Q: What sits at the heart of this binding site?

A: An arginine on a target helix, a long, positively charged side chain with acidic neighbors and a greasy strip close by. The target is the rod shape-determining protein MreB from Gammaproteobacteria, possibly a single domain of it. MreB is an actin-like protein that helps rod-shaped bacteria keep their shape.

Target sequence: MFNQHVLYVTINKDHITIDNFDANKQEVITGAFSNARLAIAHFQTCEAQLKEAISRVQSKSLLQSLTLVMHQQVLNDGGLCEIEERILLELGLGAGASKVFIWQGEPLTSELIKQKIYEKGQS

The binder is a nanobody, numbered here sequentially along its chain.

Starting design: EVQLVESGGGLVQPGGSLRLSCTASGMVRNIKLMGWYRQAPGNQRELAATILDYLIPFYADSVKGRFTISRDKNTVYLQMNSLKPEDTAVYYCHLLLRITRYEFEAYWGQGTQVTVSS

Predicted complex (target, then binder):
């Protein structure tokens, strides 16, 4: 009945991608929001850019709740710490998500998103 | 069904104080975060303060030292002191529930107006 509207968000140094695989659309954010220690060092700047990028990639014609799958791909040796996890959750909330998943591991493909592999949390 | 009921907003002079409260009711389990975002006219909603399930607060730089967040079970409070005109905004309670180790679900209140003006 209701289709989930899932966007896949990858976070790299000063570089974020947002994929809408269902619509075959992608947005890219670049900016000075990372530093040597943190993938997200400038929260408000990153949040504002992410919200705008989501508005450009999101499927506007569907009555669906927004789900974000957050995948930090850098500065993650040993897994994400509690502060990094918190920052990803706050970014997702601020960007308008009603549901947020934290994903760690290999990049997710369109097929893996359809299979909801992100519910497992890691590869 | 989860409901957030906010109270405590209003009109106050610069330098004054207000205390916001928000209570989560319904199917509320495994609270990860509770807190407050705010939205001034013409602006995007922005974080003001949050508090983790371990009672660790996090504040936006613009409110540090003036606002204090606290939580008692399913109720979160925001004590706002030394209020400035730039604090004028609709303040939204938010709640983040942990559904699984990696899945989180967000809820928002309807908002309460805070106006700082002479």

That arginine is R86. In the starting model, binder residues T50, L52 and I56 meet it from CDR2. Nearby, K32 pairs with the target's E85, while CDR3 runs along the target strand from K99 to I102. Structures and outcomes alike are computed, not measured: the effect of each change is inferred from how a structure prediction model rates the interface. Each design alters the best one so far, called the baseline.

### F58→D

Q: F58, in CDR2, makes only light contact with the target's R86. What happens with the replacement F58→D?

A: Computed binding goes down, and the baseline stays as it is. D58 has no reliably placed contacts to read. A likely reason is that a greasy surface has been exchanged for a small charged one, even though its charge is opposite to R86's.

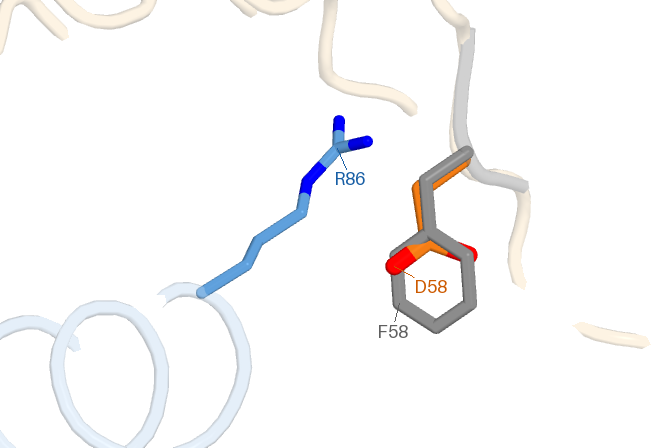
Close-up of F58→D laid onto the earlier design's pose, with the old side chain gray, the new one orange and target residue R86 blue. Throughout, dashed lines are the polar contacts of just the one model drawn; the text counts only contacts that most of the models share.

### L52→M with F104→L

Q: L52 in CDR2 packs against R86. F104 in CDR3 packs on L89 and I102, and its backbone bonds with that of V100. What if they become M52 and L104 together?

A: The modelled interface deteriorates, so neither replacement is kept. The model places neither new residue with confidence. Losing the aromatic ring at 104 may contribute, but the pair cannot show which change matters more.

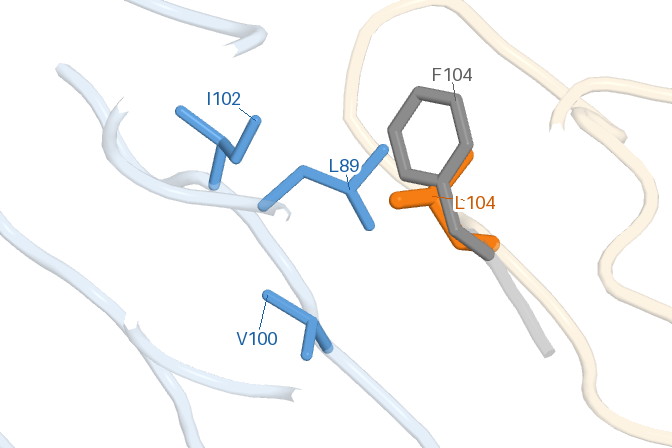
Close-up of F104→L beside target residues L89, V100 and I102.

### L33→N with I56→E

Q: L33, in CDR1, lightly touches R86 and E90, while I56 in CDR2 bonds to R86 through its backbone. How does the design fare with L33→N and I56→E?

A: This is a predicted loss, and the baseline is unchanged. Neither N33 nor E56 settles into a dependable position. Both replacements put polar groups where greasy ones were, a plausible cost, though their shares cannot be separated.

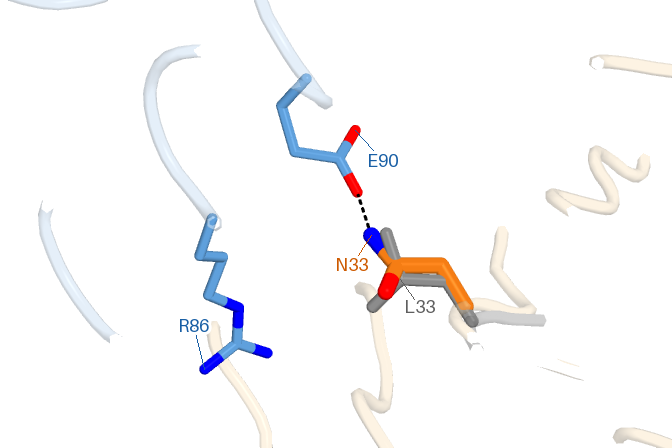
Close-up of L33→N beside target residues R86 and E90.

### L52→A

Q: L52 packs on R86 from CDR2. What does trimming it to alanine do?

A: Computed binding goes up by a large margin, and A52 joins the baseline. The small residue still packs on R86; L33 now packs there too, and Y37 reaches L93. Less bulk at 52 may let the neighbors settle closer.

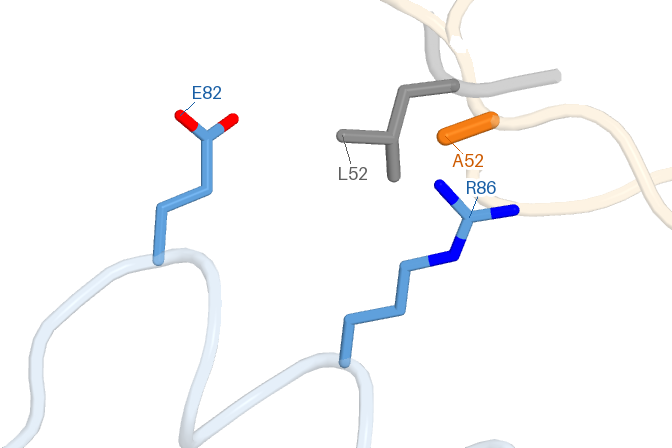
Close-up of L52→A beside target residues E82 and R86.

### Y54→K

Q: In the current baseline, Y54 of CDR2 packs on E82 and hydrogen-bonds to R86. Can lysine take its place?

A: The modelled interface holds about level, and Y54 stays. K54 forms a salt bridge with E82 in place of the tyrosine's contacts. Attraction between opposite charges probably offsets what is lost.

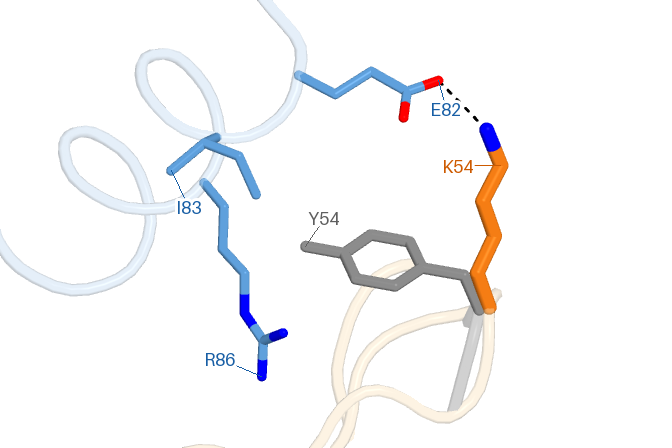
Close-up of Y54→K beside target residues E82, I83 and R86.

### F104→M

Q: F104, in CDR3, packs on L89, V100 and I102 and pairs backbone to backbone with V100. Would another greasy side chain, methionine, serve as well?

A: There is a large predicted loss, and the baseline keeps F104. M104 has no trustworthy placement in the model. Methionine is greasy but not aromatic, so the ring itself may be what this spot needs.

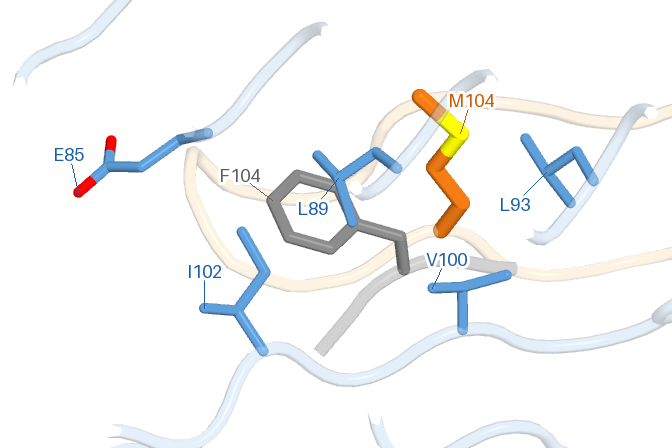
Close-up of F104→M beside target residues E85, L89, L93, V100 and I102.

### Y54→L with A106→T

Q: Y54 packs on E82 and hydrogen-bonds to R86; A106, in CDR3, packs on S98 and pairs with its backbone. What follows from Y54→L and A106→T?

A: The modelled interface deteriorates badly, and neither change is carried forward. Both new residues are left without a clear position. Leucine's side chain can neither hydrogen-bond nor carry charge beside E82 and R86, which may hurt, but the bulkier T106 could be equally at fault.

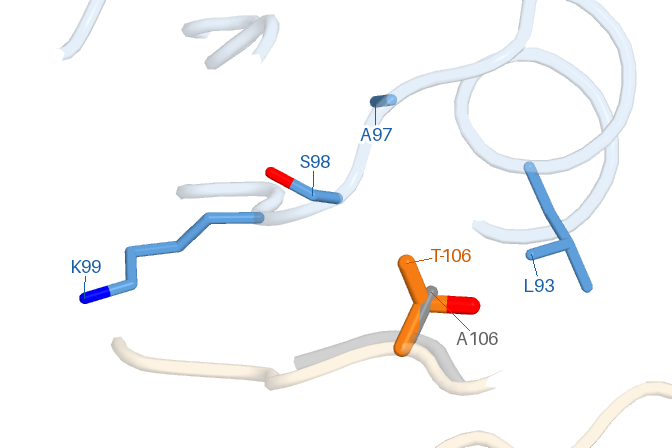
Close-up of A106→T laid onto the earlier design's pose, beside target residues L93, A97, S98 and K99.

### F58→L

Q: F58 in CDR2 now packs on F43 and E90. What does a smaller greasy residue, leucine, do there?

A: Computed binding goes up, and L58 enters the baseline. It packs on E90 but no longer on F43. The contact list alone doesn't explain a gain that comes with fewer contacts.

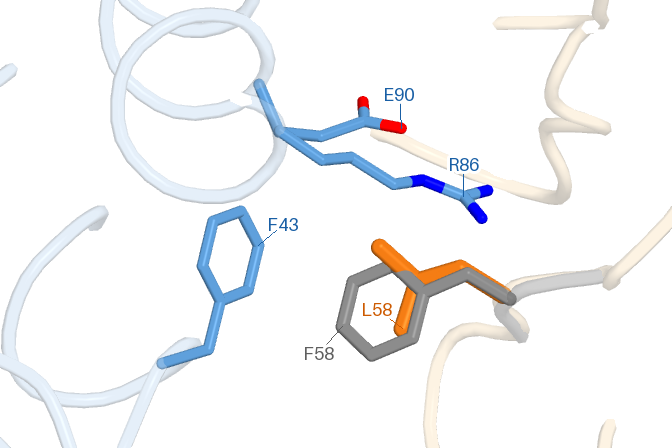
Close-up of F58→L beside target residues F43, R86 and E90.

### L33→N

Q: L33, in CDR1, packs on R86 and E90. How does asparagine do here as the only replacement?

A: Computed binding goes down sharply, so L33 remains. N33 has no confidently modelled contacts. With nothing else altered, the loss belongs to this position, perhaps because a polar side chain gives up leucine's greasy packing.

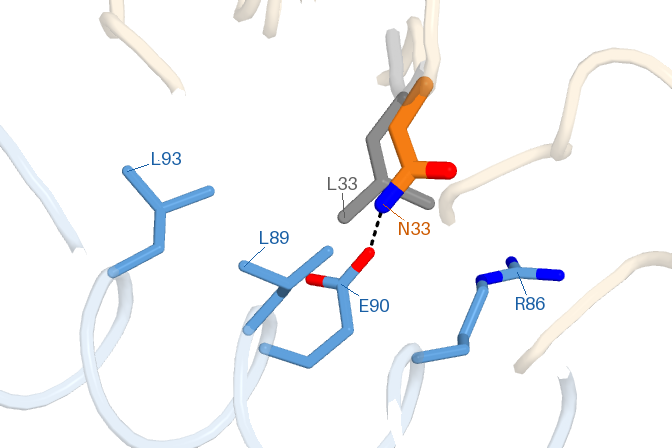
Close-up of L33→N beside target residues R86, L89, E90 and L93.

### I56→V

Q: I56 in CDR2 holds R86 through a backbone hydrogen bond. Does shortening its side chain to valine matter?

A: Hardly: the prediction is essentially unchanged, and the baseline keeps I56. V56 makes the same backbone bond to R86. Valine is also greasy and only slightly smaller, which fits the flat result.

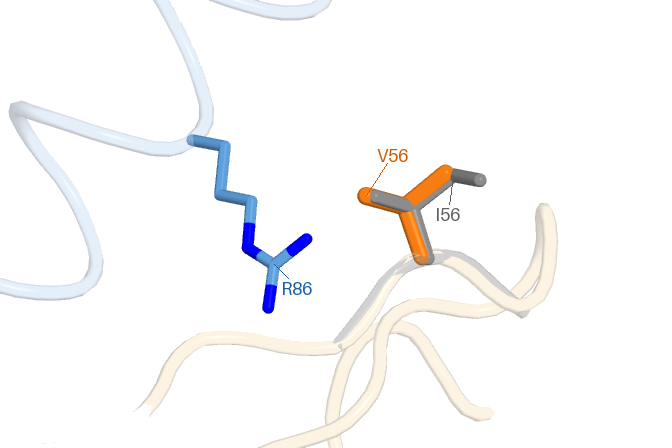
Close-up of I56→V beside target residue R86.

### I56→Q with E105→D

Q: I56 makes its backbone bond to R86, and E105, in CDR3, lightly touches S98 and K99. What if they become Q56 and D105?

A: The predicted loss is large, and both originals stay. Neither replacement is placed with any certainty. Glutamine brings polarity where isoleucine was greasy, a possible cause, but the shorter acid at 105 may share the blame.

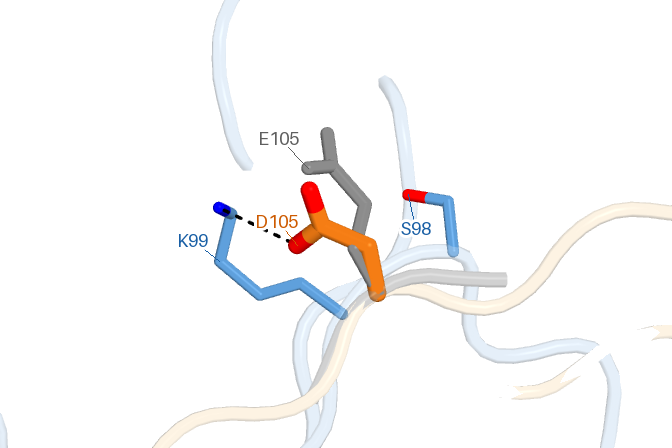
Close-up of E105→D beside target residues S98 and K99.

### F104→L with A106→F

Q: F104 packs on L89 and I102 and pairs with the backbone of V100; A106 packs on S98 and pairs with its backbone. Can the aromatic ring move, with L104 and F106?

A: The modelled interface deteriorates heavily, and the baseline stands. The model commits to no position for either residue. Missing aromaticity at 104 and added bulk at 106 are both reasonable suspects, and this design cannot separate them.

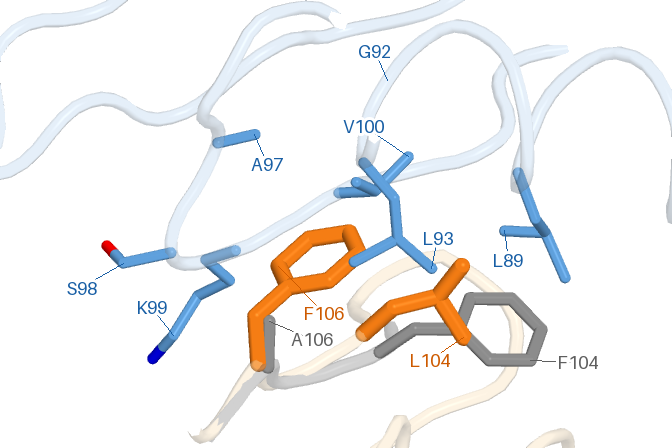
Close-up of F104→L and A106→F laid onto the earlier design's pose, beside target residues including L89, S98 and V100.

### A52→D with R101→K

Q: A52 in CDR2 packs on R86, and R101 in CDR3 has slight contact with E85. What do A52→D and R101→K do together?

A: The modelled interface improves, and both replacements are carried forward. D52 packs on R86 and adds a salt bridge to it, while K101 touches E85 as slightly as before. Y54 gains packing and a hydrogen bond at E82; D61 loses its packing on Q44. The new charge pairing at R86 is a natural explanation, but the two changes were never tested apart.

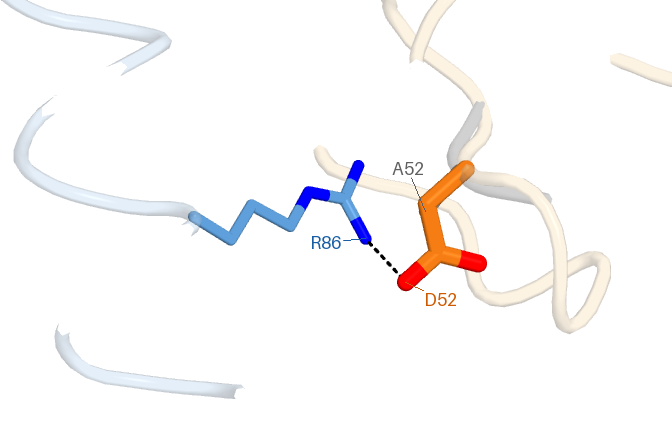
Close-up of A52→D beside target residue R86.

### E103→V

Q: E103, in CDR3, packs on K99 and F101 and forms a salt bridge with K99. What if valine removes the charge?

A: Computed binding goes down, and E103 is retained. V103 keeps the packing on both residues, and E105 takes up a salt bridge with K99. That substitute apparently doesn't make up for the lost charge at 103.

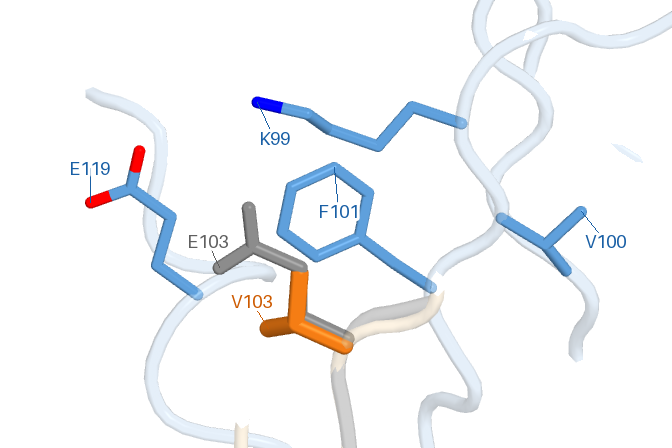
Close-up of E103→V beside target residues K99, V100, F101 and E119.

### D52→Y

Q: D52 packs on R86 and forms a salt bridge with it. What does a large aromatic residue do in its place?

A: It brings a large predicted loss, and D52 stays. Y52 packs on R86 and L89 and hydrogen-bonds to E85, and E105 gains packing and a salt bridge at K99. But K32 loses its contacts with E85 and L89, and L33 its packing on R86. Tyrosine's bulk probably crowds these neighbors out.

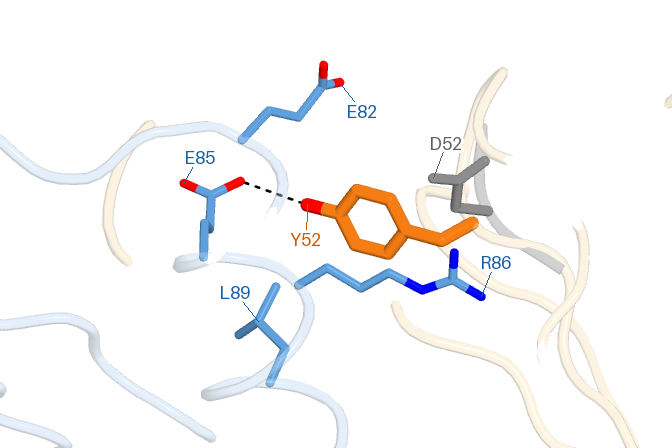
Close-up of D52→Y beside target residues E82, E85, R86 and L89.

### L33→N with L96→P

Q: L33 packs on R86 and E90 from CDR1, and L96 in CDR3 packs on L89. What happens with N33 and P96?

A: Computed binding goes down steeply, and the baseline is untouched. Neither new residue has a settled place in the model. Since L33→N alone already brought a large loss, polarity at 33 may suffice to explain this one; the effect of P96 stays unknown.

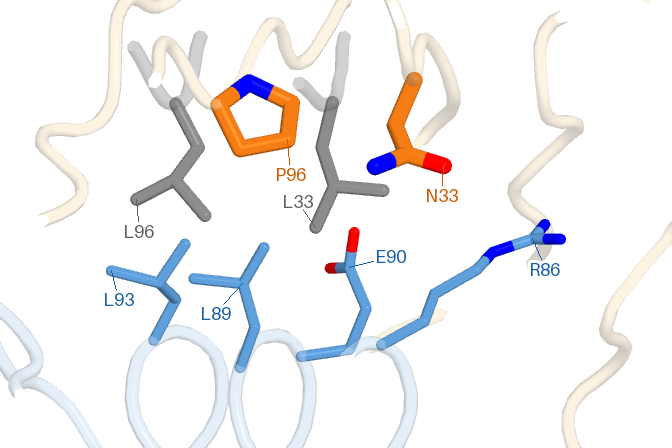
Close-up of L33→N and L96→P beside target residues R86, L89, E90 and L93.

### Y54→R

Q: Y54 now packs on E82 and hydrogen-bonds to it. Does arginine do any better?

A: The two designs come out roughly even, so Y54 is kept. R54 forms a salt bridge with E82, and E105 gains one with K99. As with lysine, opposite charge seems able to stand in for the tyrosine's contacts, without a clear advantage.

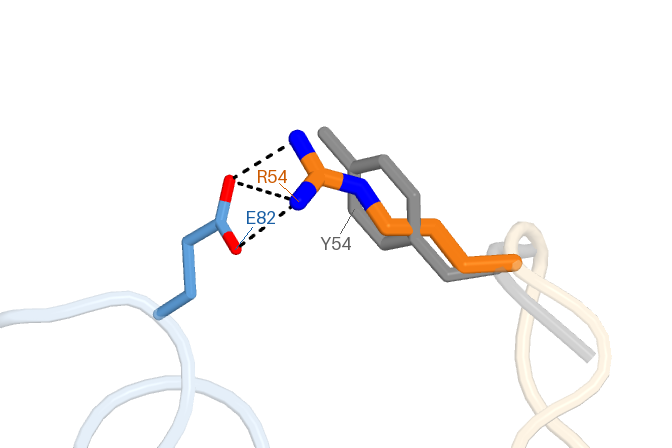
Close-up of Y54→R beside target residue E82.

### The final design

Q: Which design is the overall best?

A: The baseline carrying L52→D, F58→L and R101→K. Its modelled interface is confidently predicted and far better than the starting one, though real binding remains untested.

Final design: EVQLVESGGGLVQPGGSLRLSCTASGMVRNIKLMGWYRQAPGNQRELAATIDDYLIPLYADSVKGRFTISRDKNTVYLQMNSLKPEDTAVYYCHLLLRITKYEFEAYWGQGTQVTVSS

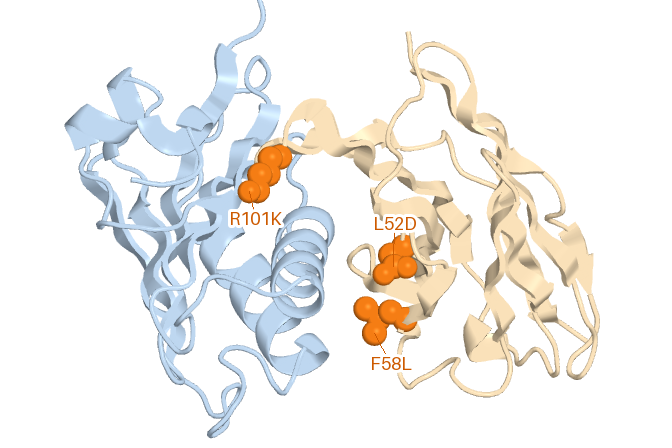
The whole final complex, with the target pale blue, the binder pale orange and the side chains that differ from the start shown as orange spheres.

### What this target wants

Q: What do the predictions favor in a binder for this site?

A: Around R86, they favor a small residue at 52. Alanine brought a large gain; aspartate, which adds a salt bridge, did better still, though alongside R101→K. Tyrosine there is best avoided. Position 33 wants greasy leucine, not asparagine. Position 58 also favors leucine, over phenylalanine and especially over aspartate. Position 56 accepts isoleucine or valine; glutamate and glutamine fell, but only in paired changes.

Facing E82, position 54 takes tyrosine, lysine or arginine about equally. Leucine failed there, but only together with a change at 106.

Along the strand, position 104 calls for phenylalanine: methionine alone brought a large loss, and leucine fell in both pairs. Position 103 favors glutamate, opposite K99. Small alanine at 106 looks safest, since threonine and phenylalanine both fell, though never alone. K32 facing E85, T50 at R86 and E90, and Y102 at I102 also hold modelled contacts, but were never varied, so their importance is only expected.